# Mutating a nanobody against a gamma-butyrobetaine hydroxylase-like N-terminal domain

An isoleucine in a strand near the target's N-terminus was the most distinctive residue of this site, met by all three CDRs of the starting nanobody. The target was a gamma-butyrobetaine hydroxylase-like N-terminal domain-containing protein from Planctomycetia, and the sequence used may be just one domain of it. Every structure and outcome here is a computer prediction, with no experiment to confirm it.

Target: MDAPKSIEASRDDRELRITWNDGHQSAYGFKYLREQCQCAQCVDEITGELLLDPDSVPTDIQINDAKLVGNYALKIIWSNGHDTGLYTWIRLRELCHSSTGQQPPTGTDD

Starting nanobody (VHH): QVQLQESGGGLVQPGGSLRLSCAASGTIDNYIALGWYRQAPGKERELVASIFNGIGTNYAESVEGRFTISRDNVKNTLYLQMNSLKPEDTAMYYCRDDLRGSWGQGTQVTVSS

Here is the predicted structure of the unmutated complex.
């Protein structure tokens, strides 16, 4: 999966926006994106159990920084100090496809 | 903390060229999503061009083919090359870190005869 064409964070809307090379556009709420972290602190490596308590994620969480990891992923440093989250471009595209633009009862949409 | 400083604005005749610079603190490789924005008097600030990881670029329709965004990692600088300038390009131009949301102070570009 190639890196996207552009990426932008909106602090006011609390969402990350991606324009992909095929022209598709994605938007991810910050709280939703933080809740989808698959690092070893958030998901048990052996059992797959969710270790992250969703209620521990502030609704006003922000992206403080982000870094590329090779050509395949974005590492996000969150305002609450969590910095081990790595999001591959494949994962980010899958997260967009798993949402139809409708907000889940307790989560965020696409 | 991001520190962004624009320069290179000025007065230029229609059809002319300018190159804007945005100096970034630290290494510019730490700035993976950067953009140039502009605000004309009485208008909202608008995206002019953005660059992702040195290769992904996006341009407003009104400037495509005339403006080129680029970056120089040795000089820690983001550039906007503006060719074939028109009076409607007159605005305050800002660079922005599109992930951290940080802005420079702006540099004025005025295109008039």
């Amino acid at each position: 999966m190639d890196a996207p064409k552009s990426i932008e964070a909106s602090r006011d809307d609390r969402e990350l926006r991606i324009t992909w090379n095929d022209g598709h556009q994605s938007a991810y709420g910050f709280k939703y994106l933080r809740e989808q972290c698959q690092c070893a602190q958030c998901v048990d490596e052996i059992t797959g159990e969710l270790l992250l308590d969703p209620d521990s994620v502030p609704t006003d969480i922000q992206i403080n920084d982000a870094k590329l990891v090779g050509n395949y992923a974005l590492k996000i440093i969150w305002s609450n100090g969590h910095d081990t989250g790595l999001y591959t471009w494949i994962r980010l595209r899958e997260l967009c496809h798993s949402s139809t633009g409708q907000q889940p009862p307790t989560g965020t949409d696409d | 903390q991001v520190q962004l400083q624009e320069s290179g604005g000025g007065l230029v005749q229609p059809g002319g060229s300018l190159r804007l610079s945005c100096a970034a603190s630290g290494t510019i490789d730490n700035y993976i999503a950067l953009g140039w924005y502009r605000q004309a008097p009485g208008k909202e600030r608008e995206l002019v061009a953005s660059i992702f990881n040195g290769i992904g670029t996006n341009y407003a329709e009104s400037v495509e083919g005339r403006f080129t965004i680029s970056r120089d990692n040795v000089k820690n600088t983001l550039y906007l090359q503006m060719n074939s300038l028109k009076p409607e390009d007159t605005a305050m131009y800002y660079c922005r870190d599109d992930l951290r949301g940080s802005w420079g102070q702006g540099t004025q570009v005025t295109v008039s005869s």

Numbering is sequential along each chain and follows no antibody scheme. That isoleucine, I7, belonged to the target strand running from K5 to A9, and a second strand, N64 to L68, supplied most of the remaining site. A script chose the mutations and applied them to the best design so far, which I call the template.

## Trial 1: N30T+R100S

Predicted binding after N30T+R100S was worse than that of the template, which stayed in place. In CDR1, N30 had only grazed target D65, while R100 in CDR3 had formed a salt bridge with it. The variant could not be placed reliably on the target. Serine cannot replace that charge pairing, which is a plausible cost, but the two mutations came together and either could have been responsible.

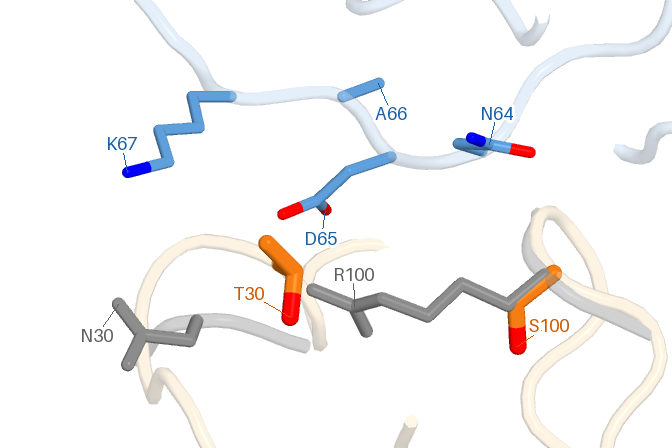
N30T+R100S laid onto the template's pose near target N64, D65, A66 and K67, with old side chains in gray, new ones in orange and target residues in blue. The close-ups each come from a single predicted structure, whose polar contacts are dashed; some don't hold up in repeat predictions, and the text doesn't count them.

## Trial 2: I32L+D98L

Computed binding improved after I32L+D98L, and this variant became the template. In CDR1, I32 had rested against target A66, K67 and L68, and leucine kept A66 and L68. In CDR3, L98 lay against target E8 as the aspartate had, and preserved the backbone-to-backbone hydrogen bond with A9. Binder Y37 also gained a hydrogen bond to E8.

Removing a negative charge beside a glutamate could have relieved repulsion, and leucine may have fitted the second strand better. This trial could not divide the credit between them.

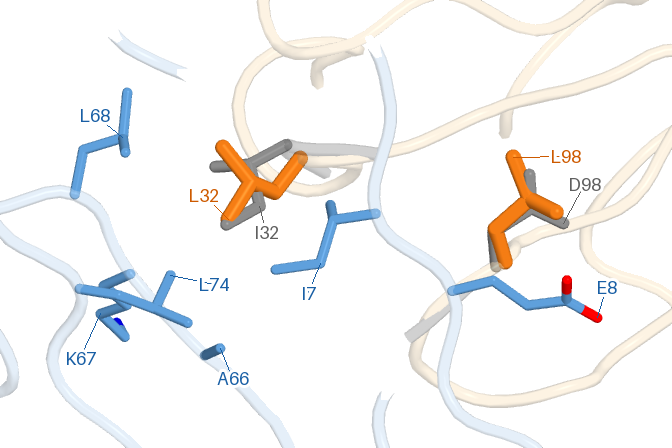
I32L+D98L with target I7, E8, A66, K67 and L68.

## Trial 3: F52L

F52L was predicted to be beneficial and was carried forward. The CDR2 phenylalanine had contacted target P4, I7 and W89, whereas leucine contacted P4, S6 and I7. Elsewhere in the binder, I55 picked up target A3 and L68, L99 picked up A66, and N53 let go of L68.

My reading is that the smaller side chain still covered the hydrophobic P4 and I7 while letting the loops settle against the target. Reaching W89 was apparently dispensable.

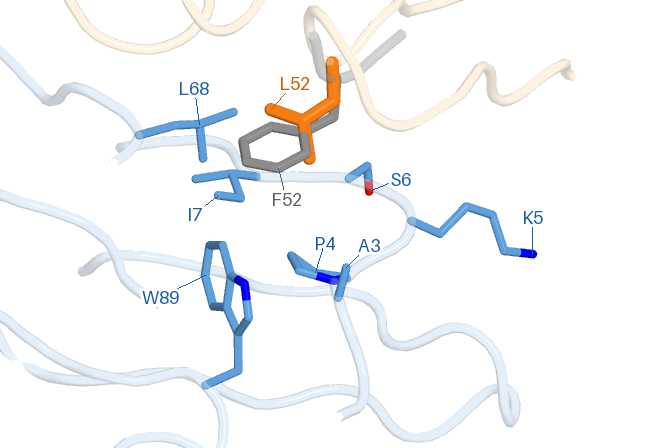
F52L with target P4, S6, I7, L68 and W89.

## Trial 4: L99F

Versus the template, L99F was probably the weaker binder, and it was dropped. L99 in CDR3 had leaned on target A66, while phenylalanine reached I7, L16, I63, D65 and A66. The wider contact does not explain the result. A rigid ring between the two strands may have been awkward to accommodate, and touching more residues need not mean fitting them well.

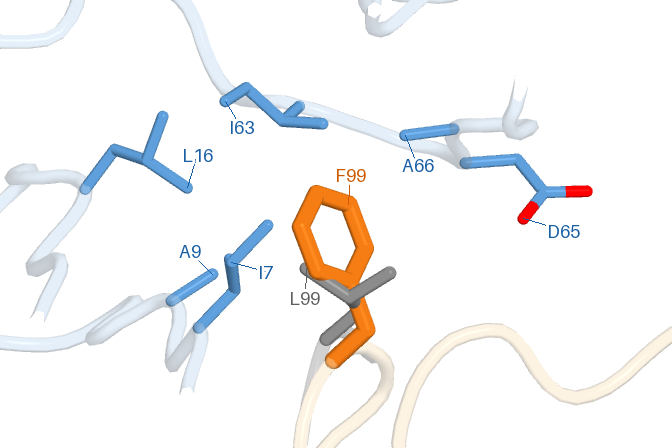
L99F with target I7, L16, I63, D65 and A66.

## Trial 5: L98R+R100N

Modelled binding after L98R+R100N was far worse than that of the template, so neither mutation was kept. Binder L98 had sat against target E8 and bonded to the A9 backbone, and R100 had paired with D65. The variant had no trustworthy bound structure.

Arginine beside E8 looks attractive on paper, but binder R96 had paired with that glutamate in the starting design, so another positive charge may have offered little. Asparagine also gave up the charge facing D65. Neither explanation was tested separately.

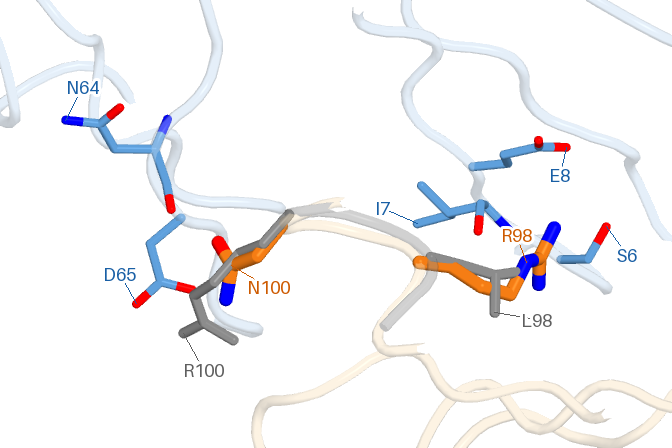
L98R+R100N laid onto the template's pose near target I7, E8, N64 and D65.

## Trial 6: A33S

Predicted binding improved with A33S, which joined the template. The CDR1 alanine had been in only faint contact with target I7. Serine made a hydrogen bond to the backbone of I7, and neighbouring binder L32 came into contact with the same residue.

The edge of a strand can leave backbone polar groups available to a partner. Serine probably suited this spot because it supplied a hydroxyl with very little added bulk.

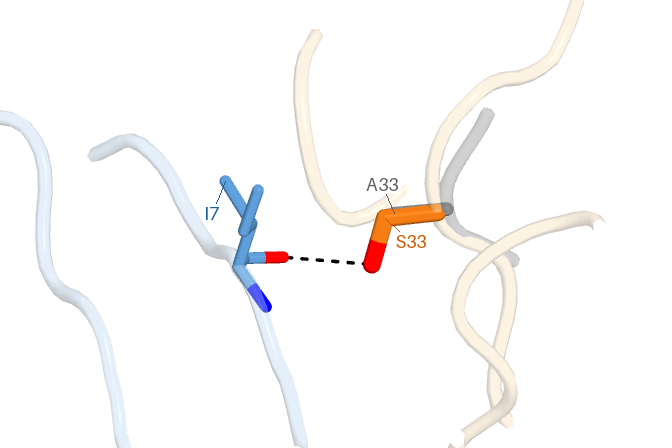
A33S with target I7.

## Trial 7: G56A

G56A came out as inconsequential in the prediction, leaving the template unchanged. G56 in CDR2 had skimmed target P4 and K5, and alanine made firmer contact with K5. Meanwhile, binder L32 lost target I7 and binder I55 lost A3. The small gain and the losses may have cancelled.

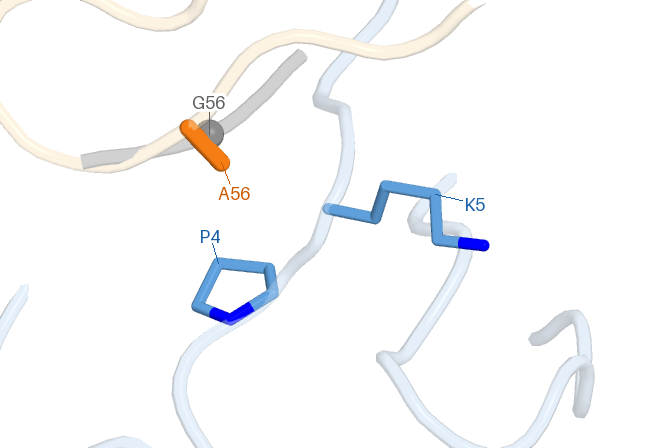
G56A with target P4 and K5.

## Trial 8: N30S

The N30S variant was predicted to be a much weaker binder than the template and was discarded. Binder N30 had merely brushed target D65 and K67, yet with serine no dependable complex emerged.

Such light contacts do not account for so large an effect. Asparagine may have helped hold CDR1 in shape. The result also showed why trial 1 could not simply be blamed on losing R100.

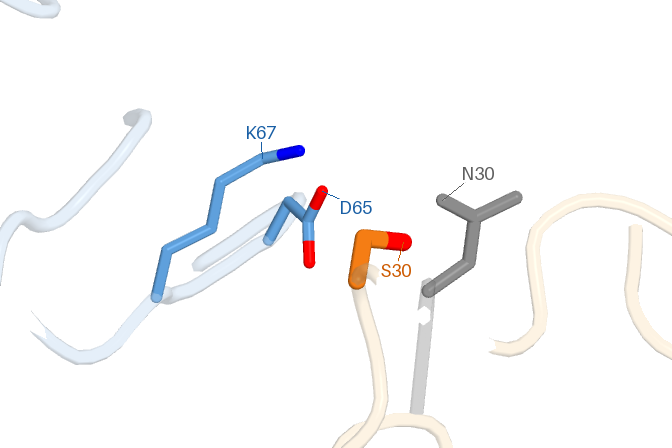
N30S laid onto the template's pose near target D65 and K67.

## Trial 9: L99V

Computed binding after L99V was far below that of the template, and leucine stayed. In this template, binder L99 lay against target D65 and A66, while the valine variant gave no convincing placement. Valine is hydrophobic too, but it is shorter and branches next to the backbone. Together with L99F, this suggested that the position needed a particular reach and shape.

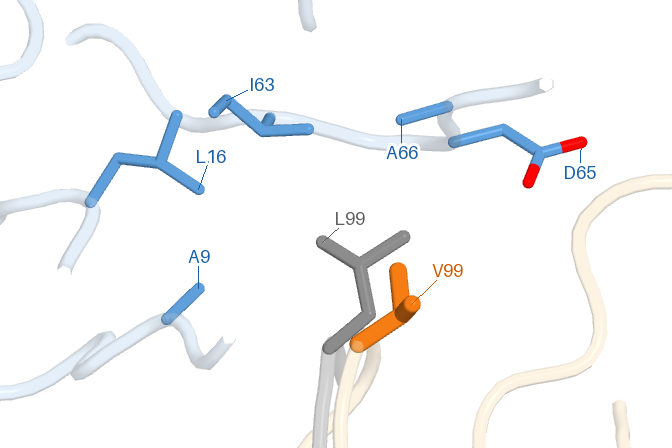
L99V laid onto the template's pose near target L16, I63, D65 and A66.

## Trial 10: G54N

Modelled binding improved after G54N, and the variant became the template. Neither glycine nor asparagine at this CDR2 position kept any consistent contact with the target. The gains appeared in CDR3, where L99 reached target I63 and R100 added a hydrogen bond to the backbone of N64.

The effect was presumably indirect. Asparagine tolerates some of the turn conformations that glycine favors while being less flexible, so it may have steadied the loop, though the contacts do not establish that.

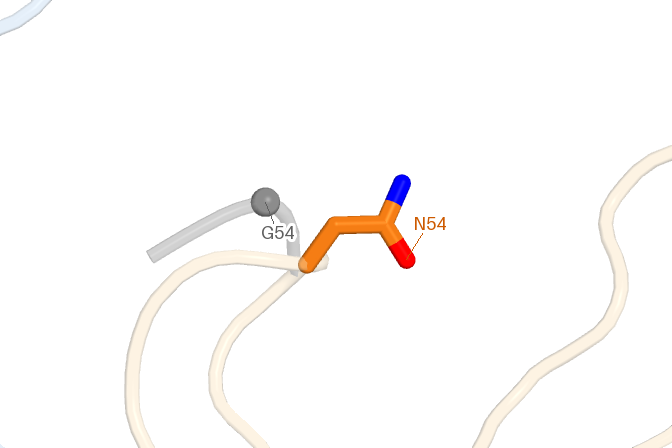
G54N, with no target residue close enough to be drawn.

## Trial 11: G56A

Tried on the updated template, G56A was again predicted to make no real difference and was not adopted. Binder A56 rested on target K5, where glycine had only lightly touched P4 and K5. No contacts were lost elsewhere this time, so the methyl group's contact with K5 was probably worth little in itself.

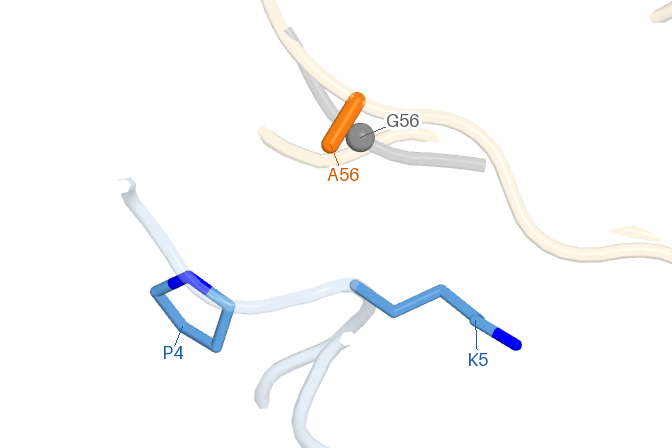
G56A on the updated template, with target P4 and K5.

## Trial 12: L52G

Against the template, L52G was expected to be a far weaker binder, and it was set aside. Binder L52 had covered target P4 and I7, whereas glycine held no lasting contact. The interface rearranged: binder I55 moved onto I7, G56 made a backbone-to-backbone hydrogen bond with P4, and Y37 made a hydrogen bond to E8. However, binder N53 lost L68, L99 lost I63, and R100 lost its bond to N64.

The new contacts evidently did not compensate. Position 52 seemed to need a hydrophobic side chain of moderate size, since leucine outranked both phenylalanine and glycine.

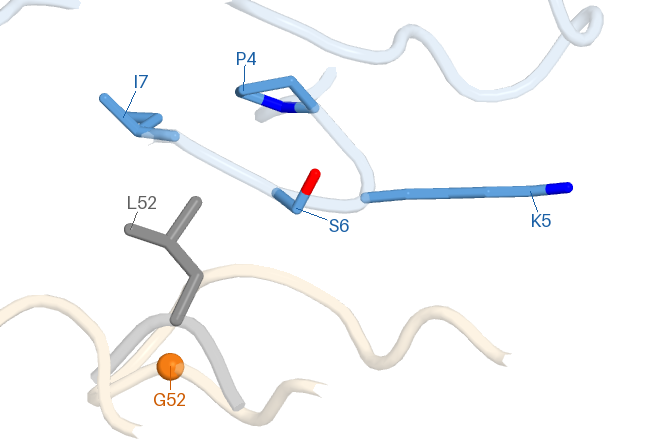
L52G with target P4, K5, S6 and I7.

## Trial 13: L32F

Predicted binding after L32F was worse than that of the template, so L32 remained. The binder's leucine had bridged the two strands by touching target I7, A66 and L68. Phenylalanine kept A66 and L68 and added K67 and L74, but gave up I7. Binder I55 also lost L68, and L99 lost I63 and D65. The larger ring may have favored the second strand at the price of displacing its neighbours.

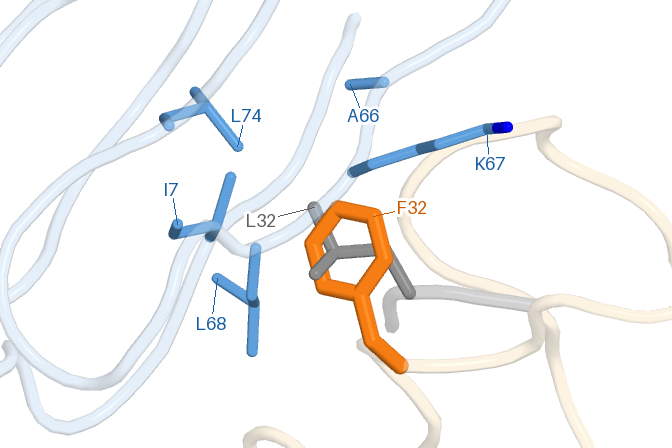
L32F with target I7, A66, K67, L68 and L74.

## Trial 14: L99E

Computed binding deteriorated sharply after L99E, and the template was retained. Binder L99 had nestled against target I63, D65 and A66, but the glutamate variant could not be positioned with any certainty. A carboxylate there would face both hydrophobic side chains and the like charge of D65, which is a likely reason for the drop.

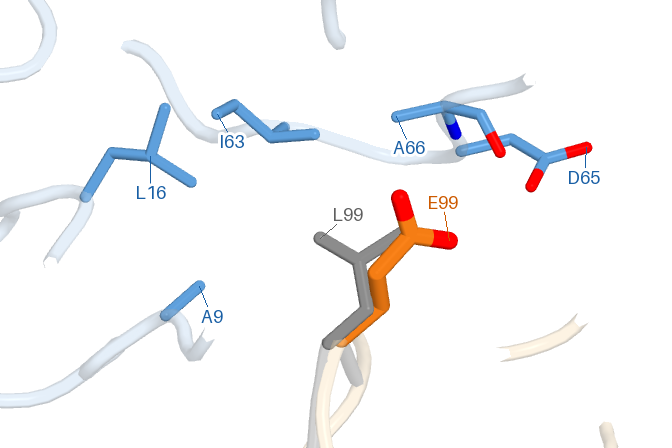
L99E laid onto the template's pose near target L16, I63, D65 and A66.

## Trial 15: S33M

S33M was predicted to be strongly detrimental and was not carried forward. Methionine lay against target S6 and I7, but the hydrogen bond from binder S33 to the I7 backbone was gone. Alanine had also lacked that bond and had ranked below serine, and methionine's extra length probably added crowding close to the strand.

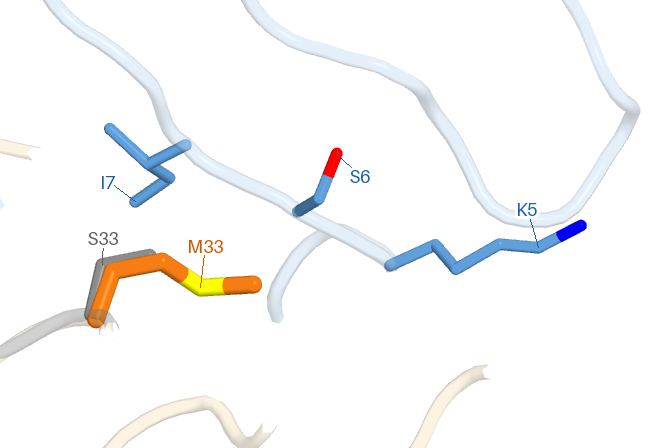
S33M with target K5, S6 and I7.

## Trial 16: N30D

The N30D variant was probably as good a binder as the template, which kept its asparagine. Binder N30 had marginal contact with target D65 and K67, and aspartate retained only the marginal contact with D65. Aspartate has nearly the same shape as asparagine, so its tolerance, set beside the result for serine, suggested that geometry mattered more here than charge.

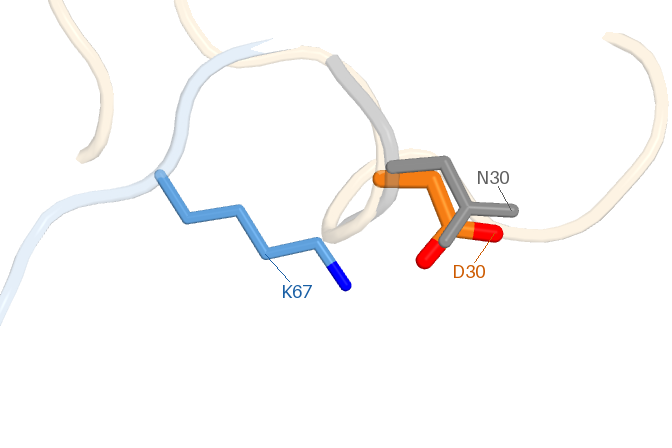
N30D with target K67.

## Trial 17: L98F

Modelled binding after L98F was poorer than that of the template, and the mutation was dropped. Like binder L98, phenylalanine lay against target E8 and kept the backbone-to-backbone hydrogen bond with A9. The contacts therefore do not explain the decline, although the ring may have been too bulky.

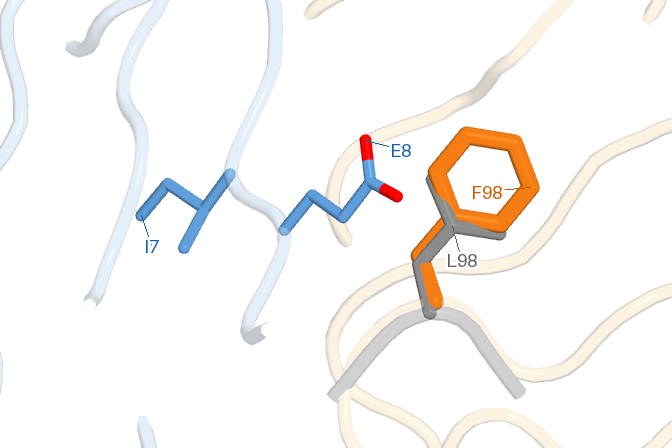
L98F with target I7 and E8.

## The final design

The best design overall carried I32L+A33S+F52L+G54N+D98L. It was predicted to bind far better than the starting nanobody, and its interface was modelled with confidence.

Final nanobody: QVQLQESGGGLVQPGGSLRLSCAASGTIDNYLSLGWYRQAPGKERELVASILNNIGTNYAESVEGRFTISRDNVKNTLYLQMNSLKPEDTAMYYCRDLLRGSWGQGTQVTVSS

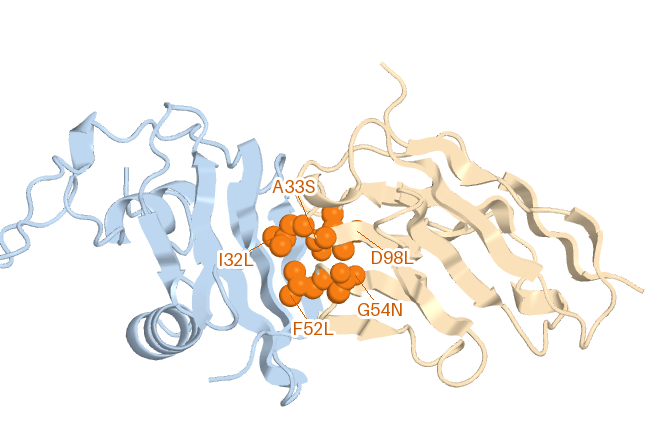
The whole final complex, with the target in pale blue, the binder in pale orange and the side chains that differ from the start as orange spheres.

## What this target wants from a binder

The predictions favored medium-sized aliphatic side chains across the two target strands. Binder L32 covered I7, A66 and L68, L52 covered P4 and I7, L98 lay along E8, and L99 fitted against I63, D65 and A66. Phenylalanine ranked below leucine at all four positions, even where it touched more of the target.

Polar contacts in the favored design met the target's backbone and acidic residues. A small hydroxyl at binder position 33 bonded to the I7 backbone, and the backbone of position 98 paired with A9. Binder R96 formed a salt bridge with E8, while R100 formed one with D65 and also bonded to the N64 backbone. Both arginines look worth keeping, although R96 was never mutated and R100 never alone. Binder N53 and I55 against L68, and N58 against K5, completed the interface.

Positions with little or no target contact mattered too: the predictions preferred asparagine to glycine at binder position 54, and asparagine or aspartate to serine at 30, while accepting glycine or alanine at 56. They argued most strongly against stripping the side chain from 52, putting a long one at 33, serine at 30, valine or glutamate at 99, and the combination L98R+R100N.